# A nanobody on the helix and strands of a MarR family regulator

Midway along a helix of the target, a MarR family transcriptional regulator from Sphaerisporangium, a glutamate stands among largely hydrophobic neighbours. What should a binder put around it, and against the strands next door?

The target sequence is: MTGPPPLPHAVLRLIEIQVAMLERRYPGWEITRLMTREGVPGGWLARRRTAVTHSQRVAGVLRDLVRDDAVDLVVALEVQGEIERAMGCVPRQAGRGDGP

The starting nanobody, of 121 residues, is: QVQLVESGGGLVQAGGSLRLSCAASGFTLDYYTVHWYRQAPGKEREWVAAIGWFTGLIHYADSVKGRFTISRDNAKNTVYLQMNSLKPEDTAVYYCNVRPSVAYRPGEEYWGQGTQVTVSS

Backbone model:
């Protein structure tokens, strides 16, 4: 990529903030706002920060989630959290509380 | 062609300090968010800190907040991690990772090869 996406700077700052907020809520995931080839926002990507093993993949653990909008992405992220808790009895994430 | 090189790691006594560098070549860090991660032997990779480009906002993992400081020098195309009050549990290979908050496709990211930090008690 040879430069910034062709968006107003204020929009790029807002997207960076939105990504940071989602990453804080979902610290095991890297969040990216996807662009179309025309340079407008298309969808959202969440990528796990850790590798996914074959056994985890069979259980429904995914490395990447791609959704058209942030609400659908959040739903998918919450489902992934439920799958992980069912597999390993992982404690609630400290500092975030009991919510979604 | 594209490369991230971490440096500044080493052996240090508990309570000491180190400054890690992540220098980019073959591309500029403009428009990228830069992250530091670390991984101890036999443990999962752990996110440590991030610094944004458009906002300049800085984030830390709770385990390092108050002890580590991330910064960037765009003229040198380099990001730094100042690590103070080091503890044995900070022992790990430290990696830098750059990725845009906005991308044309999935997987537009780069990883360095890592630098070893060892904190002795």
């Amino acid at each position: 990529m040879t430069g910034p996406p062709p968006l107003p700077h204020a929009v790029l700052r807002l997207i960076e903030i939105q990504v940071a907020m989602l990453e804080r809520r979902y610290p095991g995931w890297e969040i990216t706002r996807l662009m179309t080839r025309e340079g407008v926002p298309g969808g959202w990507l969440a990528r796990r920060r850790t590798a996914v093993t074959h056994s985890q993949r069979v259980a429904g653990v995914l490395r990447d989630l791609v959704r058209d909008d942030a609400v659908d992405l959040v739903v998918a992220l919450e489902v992934q959290g439920e799958i992980e808790r069912a597999m390993g009895c992982v404690p609630r994430q400290a500092g975030r509380g009991d919510g979604p | 062609q594209v490369q991230l090189v971490e440096s500044g790691g080493g052996l240090v006594q508990a309570g000491g300090s180190l400054r890690l560098s992540c220098a980019a070549s073959g591309f500029t860090l403009d428009y990228y968010t830069v992250h530091w991660y670390r991984q101890a032997p036999g443990k999962e990779r752990e996110w440590v800190a991030a610094i944004g480009w458009f906002t300049g906002l800085i984030h830390y993992a709770d385990s390092v907040k108050g002890r580590f400081t991330i910064s960037r020098d765009n003229a040198k195309n380099t990001v730094y991690l100042q690590m103070n009050s080091l503890k044995p549990e900070d022992t790990a290979v430290y990696y830098c990772n750059v990725r845009p908050s906005v991308a044309y496709r999935p997987g537009e990211e780069y990883w360095g090869q890592g630098t070893q930090v060892t904190v002795s008690s």

Both chains are numbered sequentially, without an antibody numbering scheme. Every structure and every change in binding here comes from computation, and none has been checked by experiment.

That glutamate is the target's E16. At the outset, the nanobody's CDR2 lies along its helix, with F54 against the target's H9, L12, R13 and E16. CDR3 pairs its backbone with the target's strand at R33 and M35, while CDR1 reaches the target's N-terminal tail. Each step makes one substitution in the current lead, the best design so far, and is judged against it.

## CDR3 and the target's strands

What happens when G107→D puts an acid into the nanobody's CDR3? Predicted affinity rises. The glycine only grazes the target's L45 and R47, and the aspartate holds no lasting contact, so the site itself offers no explanation. Elsewhere, the binder's F27 and Y32 settle against the target's M1, and its V102 reaches L12, which suggests an indirect effect through the loop's shape. D107 joins the current lead.

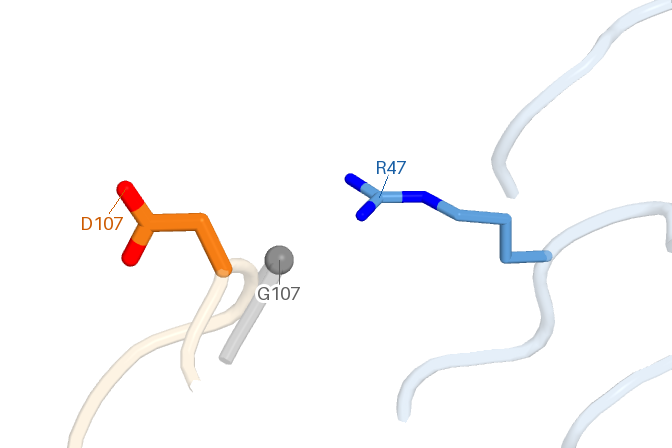
G107→D near the target's R47, with the old residue gray, the new one orange and target residues blue. These views use one predicted model apiece and draw its polar contacts as dashes; only those that persist from model to model count as bonds in the text.

How does V102→A, a smaller side chain in the same loop, fare? Predicted affinity falls steeply. The valine nestles among the target's L12, I15 and M35, a hydrophobic patch where helix meets strand. With alanine, the complex cannot be modelled reliably. Losing the branched methyl groups probably leaves that patch underfilled.

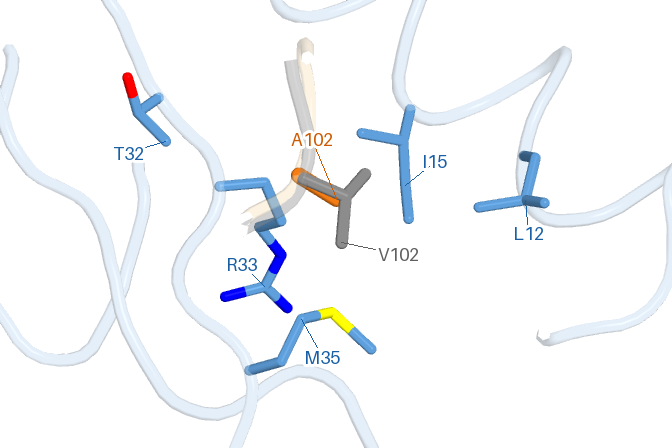
V102→A with the target's L12, I15, T32, R33 and M35.

And V102→D, which is closer to valine in size? Again there is a large fall in predicted affinity, with no dependable binding arrangement. Aspartate would have to shed water to sit among L12, I15 and M35, none of which can compensate its charge. Together, these variants suggest that the position needs both bulk and nonpolar character.

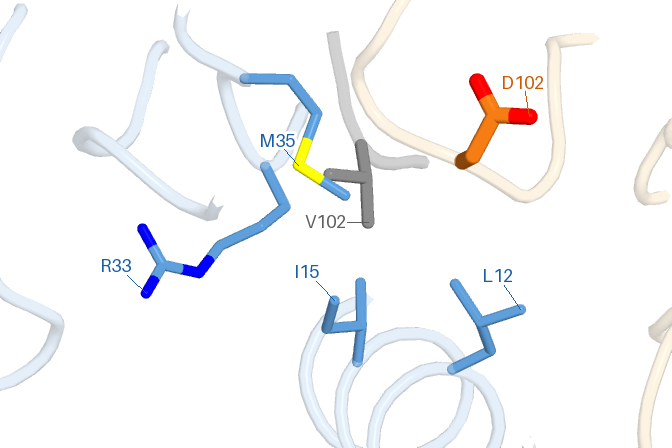
V102→D with the target's L12, I15, R33 and M35.

What does R99→S do near the start of CDR3? It lowers predicted affinity. The arginine forms salt bridges with the target's E23 and E30 and hydrogen bonds to T32 and the backbone of I31, although it lies near the like-charged R49. Serine still touches and hydrogen bonds to E30 but gives up the rest, and the binder's V102 slips off L12. This acidic area seems to suit a long, positive side chain, so R99 stays.

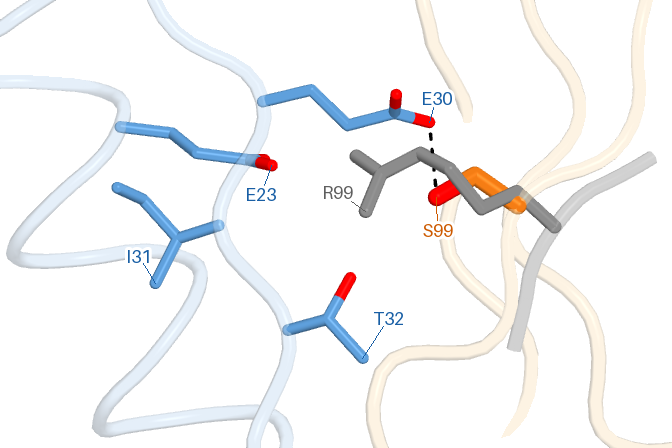
R99→S with the target's E23, E30, I31 and T32.

## CDR1 and CDR2 beside the tail and helix

Moving to CDR1, what follows from Y32→K? Predicted affinity drops sharply. The tyrosine rests against the target's M1, and the lysine variant yields no trustworthy model of the complex. One touch on a chain end hardly accounts for so large an effect. The ring may also support the nanobody's own loops, though the contacts cannot show this.

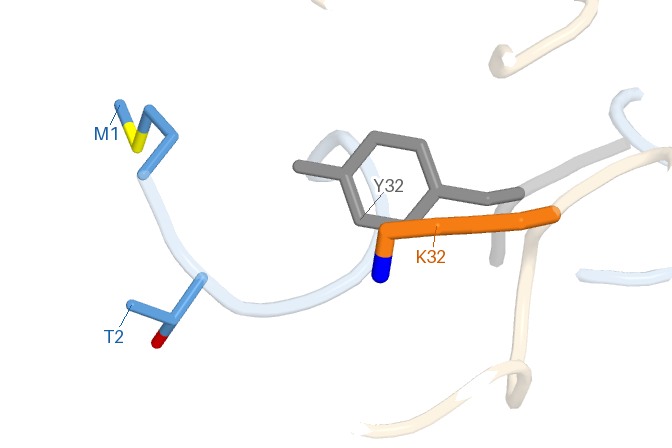
Y32→K beside the target's M1 and T2.

What if W53→P replaces a tryptophan in CDR2 with proline? The result is a large rise in predicted affinity. The tryptophan hydrogen bonds to the target's E16 through its backbone, whereas proline lays its ring against E16, and the whole nanobody shifts. The binder's Y31 now lies on the target's H9 and L12 and hydrogen bonds to H9. Meanwhile F27 and Y32 leave M1, and the binder's Y37 loses a hydrogen bond to E30.

Proline restricts the backbone, and may hold CDR2 in a shape that seats the binder better on the helix. P53 is carried forward with D107.

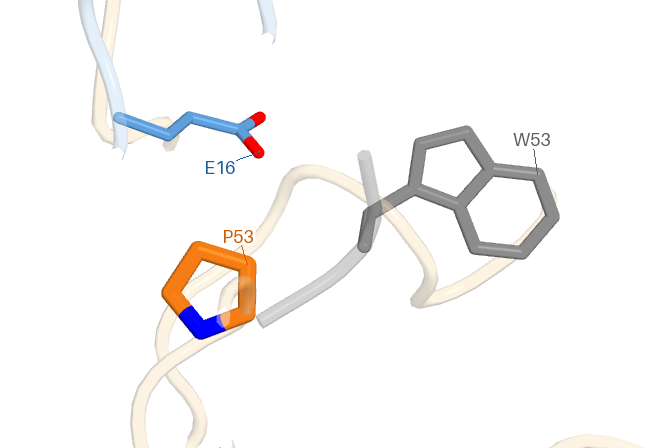
W53→P beside the target's E16.

Does T55→N, one small polar residue for another in CDR2, make a difference? Predicted affinity falls by a wide margin. In the shifted arrangement, neither threonine nor asparagine keeps a persistent hold on the target, so the contacts leave this unexplained. Threonine's branched side chain could matter to the shape of the turn.

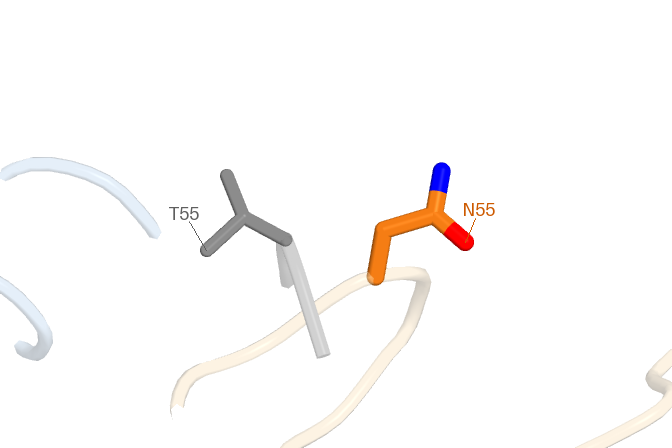
T55→N, with the old binder laid onto the new pose and no target residue near enough to draw.

## The strand face and its rim

Back in CDR3, what comes of P106→N? A heavy loss of predicted affinity follows. The proline's backbone hydrogen bonds to the target's R47, and without the proline no convincing complex emerges. Asparagine could offer the same backbone oxygen, so the likelier cause is the loss of a ring that restrains the loop.

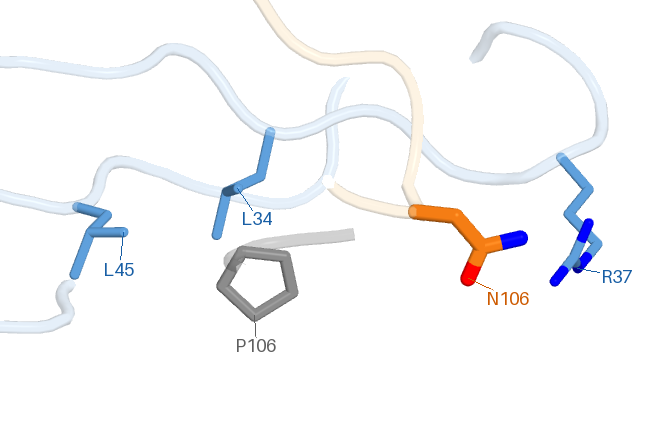
P106→N laid onto the earlier design's pose, with the target's L34, R37 and L45.

How about S101→I, a larger and greasier residue in that loop? Predicted affinity stays about level. Both residues make the same backbone-to-backbone hydrogen bond with the target's R33, and isoleucine also leans on E16. Nearby, the binder's Y104 gains the target's P4 while V102 loses P5. The backbone pairing appears to be what counts, and the current lead keeps serine.

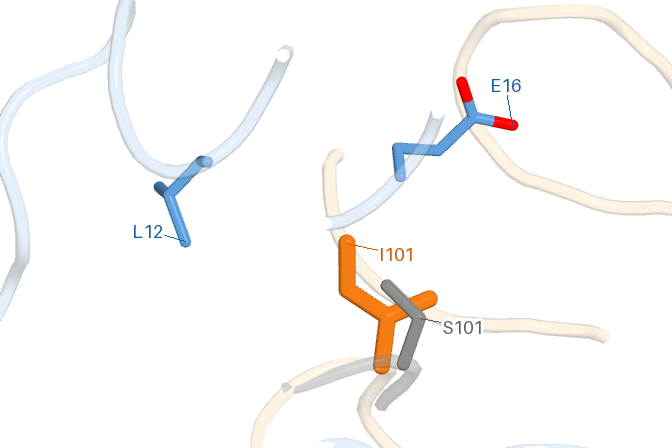
S101→I with the target's L12 and E16.

What is the effect of H35→Y, at the end of CDR1? Predicted affinity is much lower. The histidine hydrogen bonds to the target's E30, while the tyrosine variant cannot be placed on the target with any certainty. Tyrosine can donate a hydrogen bond too, but from much farther out, and its larger ring plausibly crowds the strand.

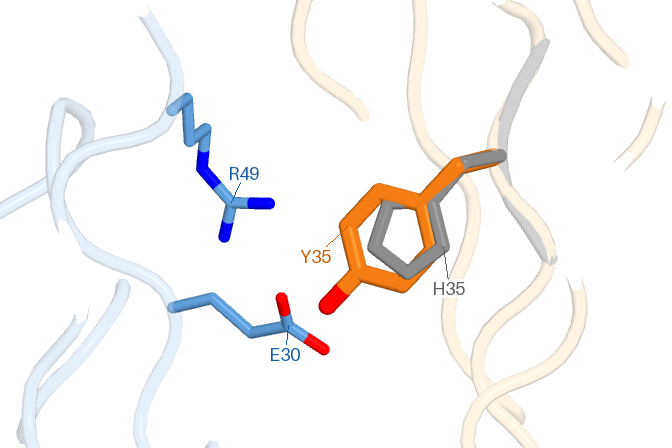
H35→Y laid onto the earlier design's pose, with the target's E30 and R49.

What about removing a charge from CDR3 with R105→S? Predicted affinity hardly moves. The arginine only brushes the target's M1, L34 and R37, and serine just skims L34. The binder's R99 loses some packing against E30, at no evident cost. Position 105 looks peripheral, and the substitution is not kept.

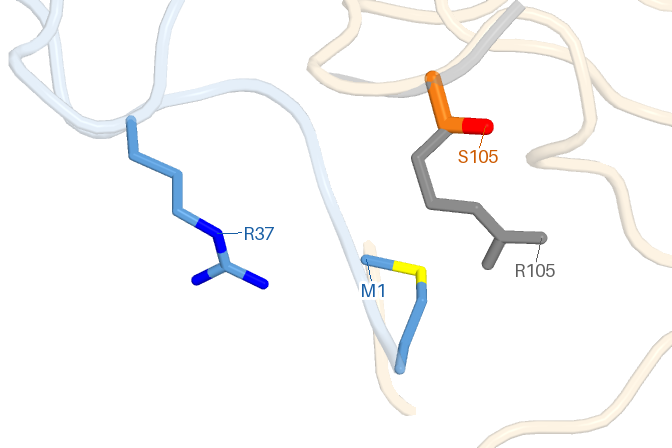
R105→S with the target's M1 and R37.

## Along the helix

What happens when G52→R puts a long, charged side chain into CDR2? Predicted affinity goes up. Glycine has no regular partner on the target. Arginine stretches along E16, V19, A20 and E23, forming salt bridges with both glutamates. The binder's T55 also comes to rest on E16 and A20 and hydrogen bonds to E16, while V102 loses the target's P5 and Y104 loses P5 and R37.

E16 and E23 are about two turns apart on one face of the helix, with V19 and A20 between them. Arginine probably suits this spot because its hydrocarbon stem can cover the nonpolar middle while its charge serves the acids. The current lead now carries R52, P53 and D107.

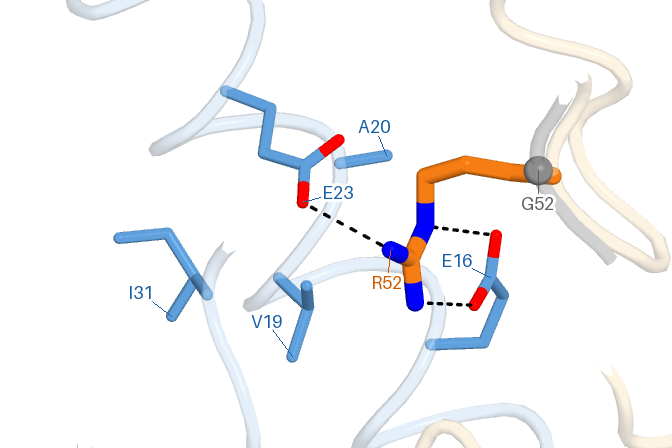
G52→R with the target's E16, V19, A20, E23 and I31.

Farther along CDR2, what does I58→T change? Predicted affinity is essentially the same. Neither side chain engages the target in a sustained way, and both are branched near the backbone, so the swap probably disturbs little. Isoleucine remains.

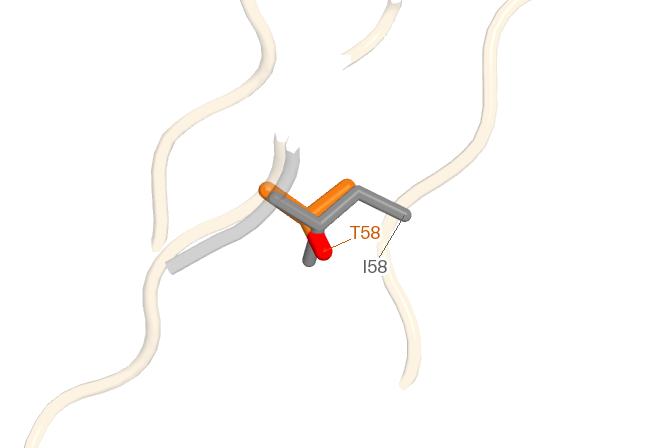
I58→T, with no target residue close enough to be shown.

How does the design respond to Y31→D in CDR1? Its predicted affinity falls a long way. The tyrosine covers the target's H9 and L12 and hydrogen bonds to H9, whereas the short aspartate holds on to neither. The binder's F54 moves onto those residues instead. R52 picks up the backbone of the target's I31 but loses its E16 salt bridge and its packing with V19 and E23. The ring thus seems to help position CDR2 as well.

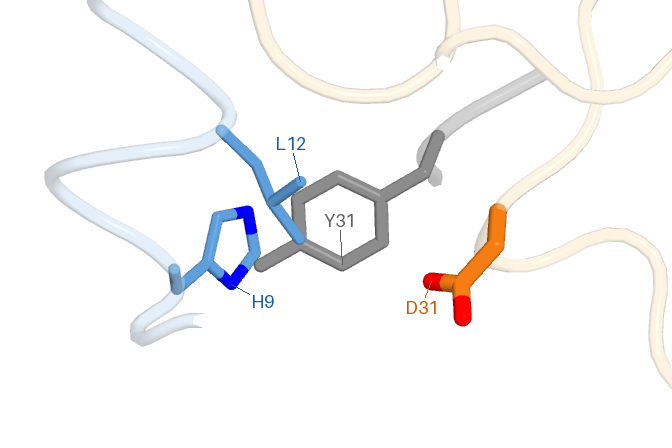
Y31→D with the target's H9 and L12.

And the opposite charge, Y31→R? Predicted affinity falls here too, though less severely. Arginine still lies against L12, but H9 passes to the binder's D30 and F54, and R52 is rearranged in the same way as with aspartate. A long stem may partly replace the ring's nonpolar surface, yet neither charged residue matches tyrosine.

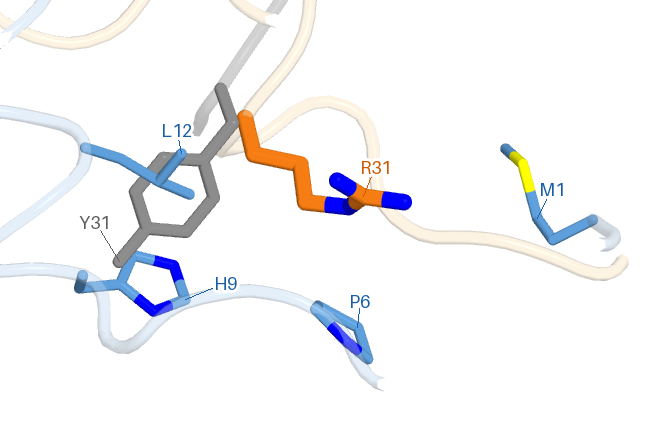
Y31→R with the target's M1, P6, H9 and L12.

## Around the target's glutamates

What results from neutralising a CDR3 acid with E109→Q? There is no appreciable change in predicted affinity. Although E109 lies near the target's E30 in the starting design, it has no consistent contact in the current lead, and neither does glutamine, so there is presumably little repulsion to relieve. The binder's Y104 trades the target's P4 for R37, and R105 approaches the like-charged R37. E109 stays.

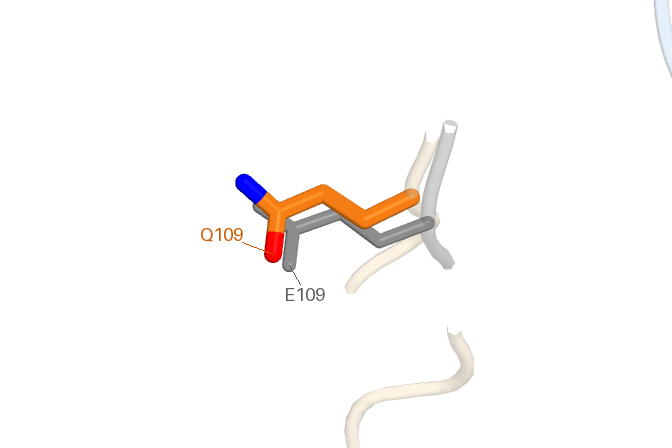
E109→Q, with no target residue within drawing range.

Returning to an earlier position, what does S101→D bring? It brings a large drop in predicted affinity. In the current lead, serine hydrogen bonds to the target's E16 as well as pairing with the backbone of R33. Aspartate keeps the pairing but sets its negative charge beside E16. The binder's T55 gains a backbone hydrogen bond to E16, and V102 loses L12. Since the bulkier isoleucine is tolerated in an earlier lead, charge repulsion is a likelier cause than size.

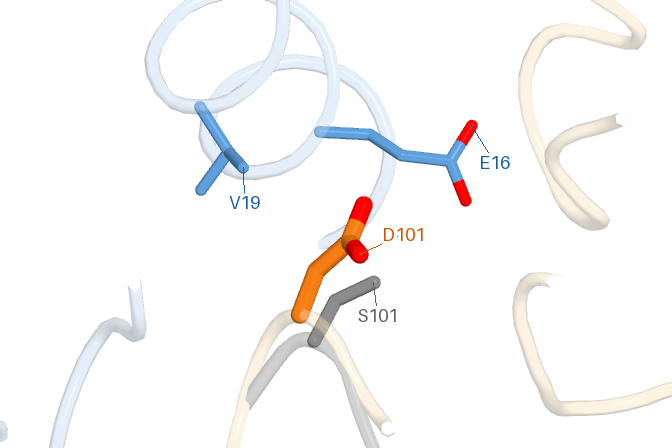
S101→D with the target's E16 and V19.

What about P53→R, which puts another arginine in CDR2? Predicted affinity declines. Proline's packing against the target's E16 gives way to a backbone hydrogen bond like the one tryptophan makes, and the new arginine forms no salt bridge. The binder's R52 loses its bridge to E16, and both R52 and L57 lose packing with E23. New contacts from R52 to the I31 backbone and from F54 to H9 and L12 do not compensate. Proline outperforms both alternatives, which fits a role in shaping the loop.

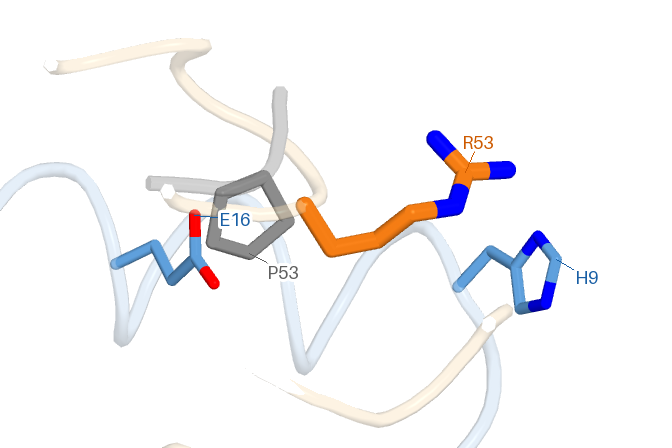
P53→R with the target's H9 and E16.

How does H59→D play out at the far end of CDR2? Predicted affinity goes down. The histidine sits against the target's E23, P27 and R49, hydrogen bonding to E23 and R49. Aspartate instead forms a salt bridge with R24, and the nanobody shifts. Its R52 ends up near the like-charged R24, Y31 loses its packing on H9 and L12 and reaches P4, and the hydrogen bond to E30 passes from H35 to Y37. The new salt bridge apparently costs more in overall fit than it returns.

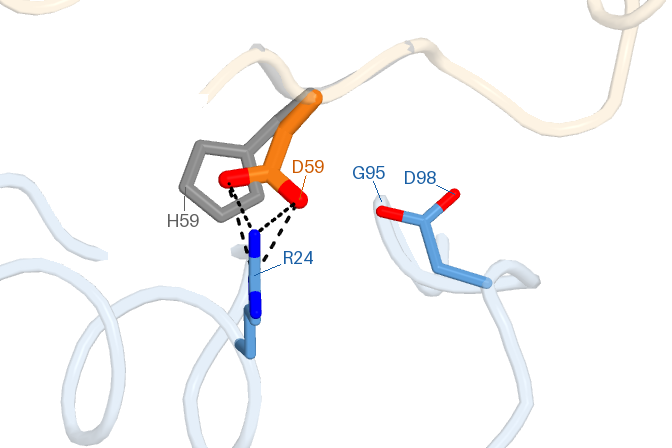
H59→D, with the old binder laid onto the new pose and the target's R24, G95 and D98 drawn.

## What this target wants from a binder

The best design overall combines G52→R/W53→P/G107→D. Its predicted affinity is far above that of the starting nanobody, and its interface is modelled with confidence.

Its sequence is: QVQLVESGGGLVQAGGSLRLSCAASGFTLDYYTVHWYRQAPGKEREWVAAIRPFTGLIHYADSVKGRFTISRDNAKNTVYLQMNSLKPEDTAVYYCNVRPSVAYRPDEEYWGQGTQVTVSS

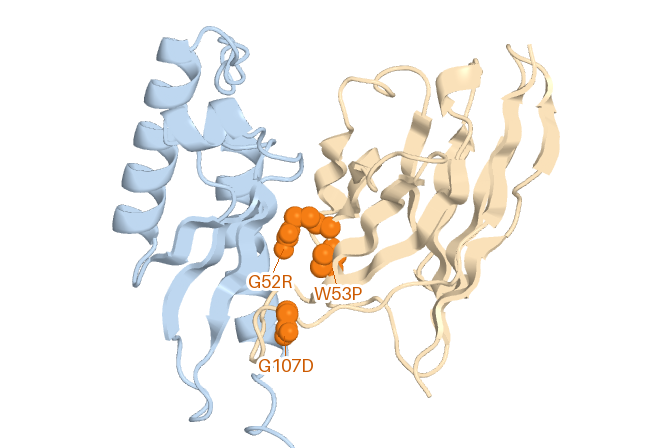
The whole final complex, with the target pale blue, the binder pale orange and the side chains that differ from the start as orange spheres.

On the helix, the predictions favor an arginine at binder position 52 that spans the target's E16 and E23, a proline at 53 and a threonine at 55. They favor tyrosine at 31 against H9 and L12, and histidine at 59 between E23 and R49. The binder's F54 and L57 also line the helix, though neither is varied here.

On the strands, they favor backbone pairing from binder positions 101 and 103 to the target's R33 and M35, with an uncharged side chain at 101. Between these, a branched hydrophobic residue at 102 fills the patch of L12, I15 and M35. The target's E30 is best met by arginine at 99 and a compact histidine at 35. Y32, P106 and D107 are also preferred, possibly for their effect on loop shape, while 58, 105 and 109 tolerate the substitutions tried.

The predictions argue against acids at binder positions 31, 59, 101 and 102, against shrinking 99 or 102, against enlarging 35, and against replacing either proline. Above all, they favor added charge only where it meets a partner without unsettling the rest of the interface.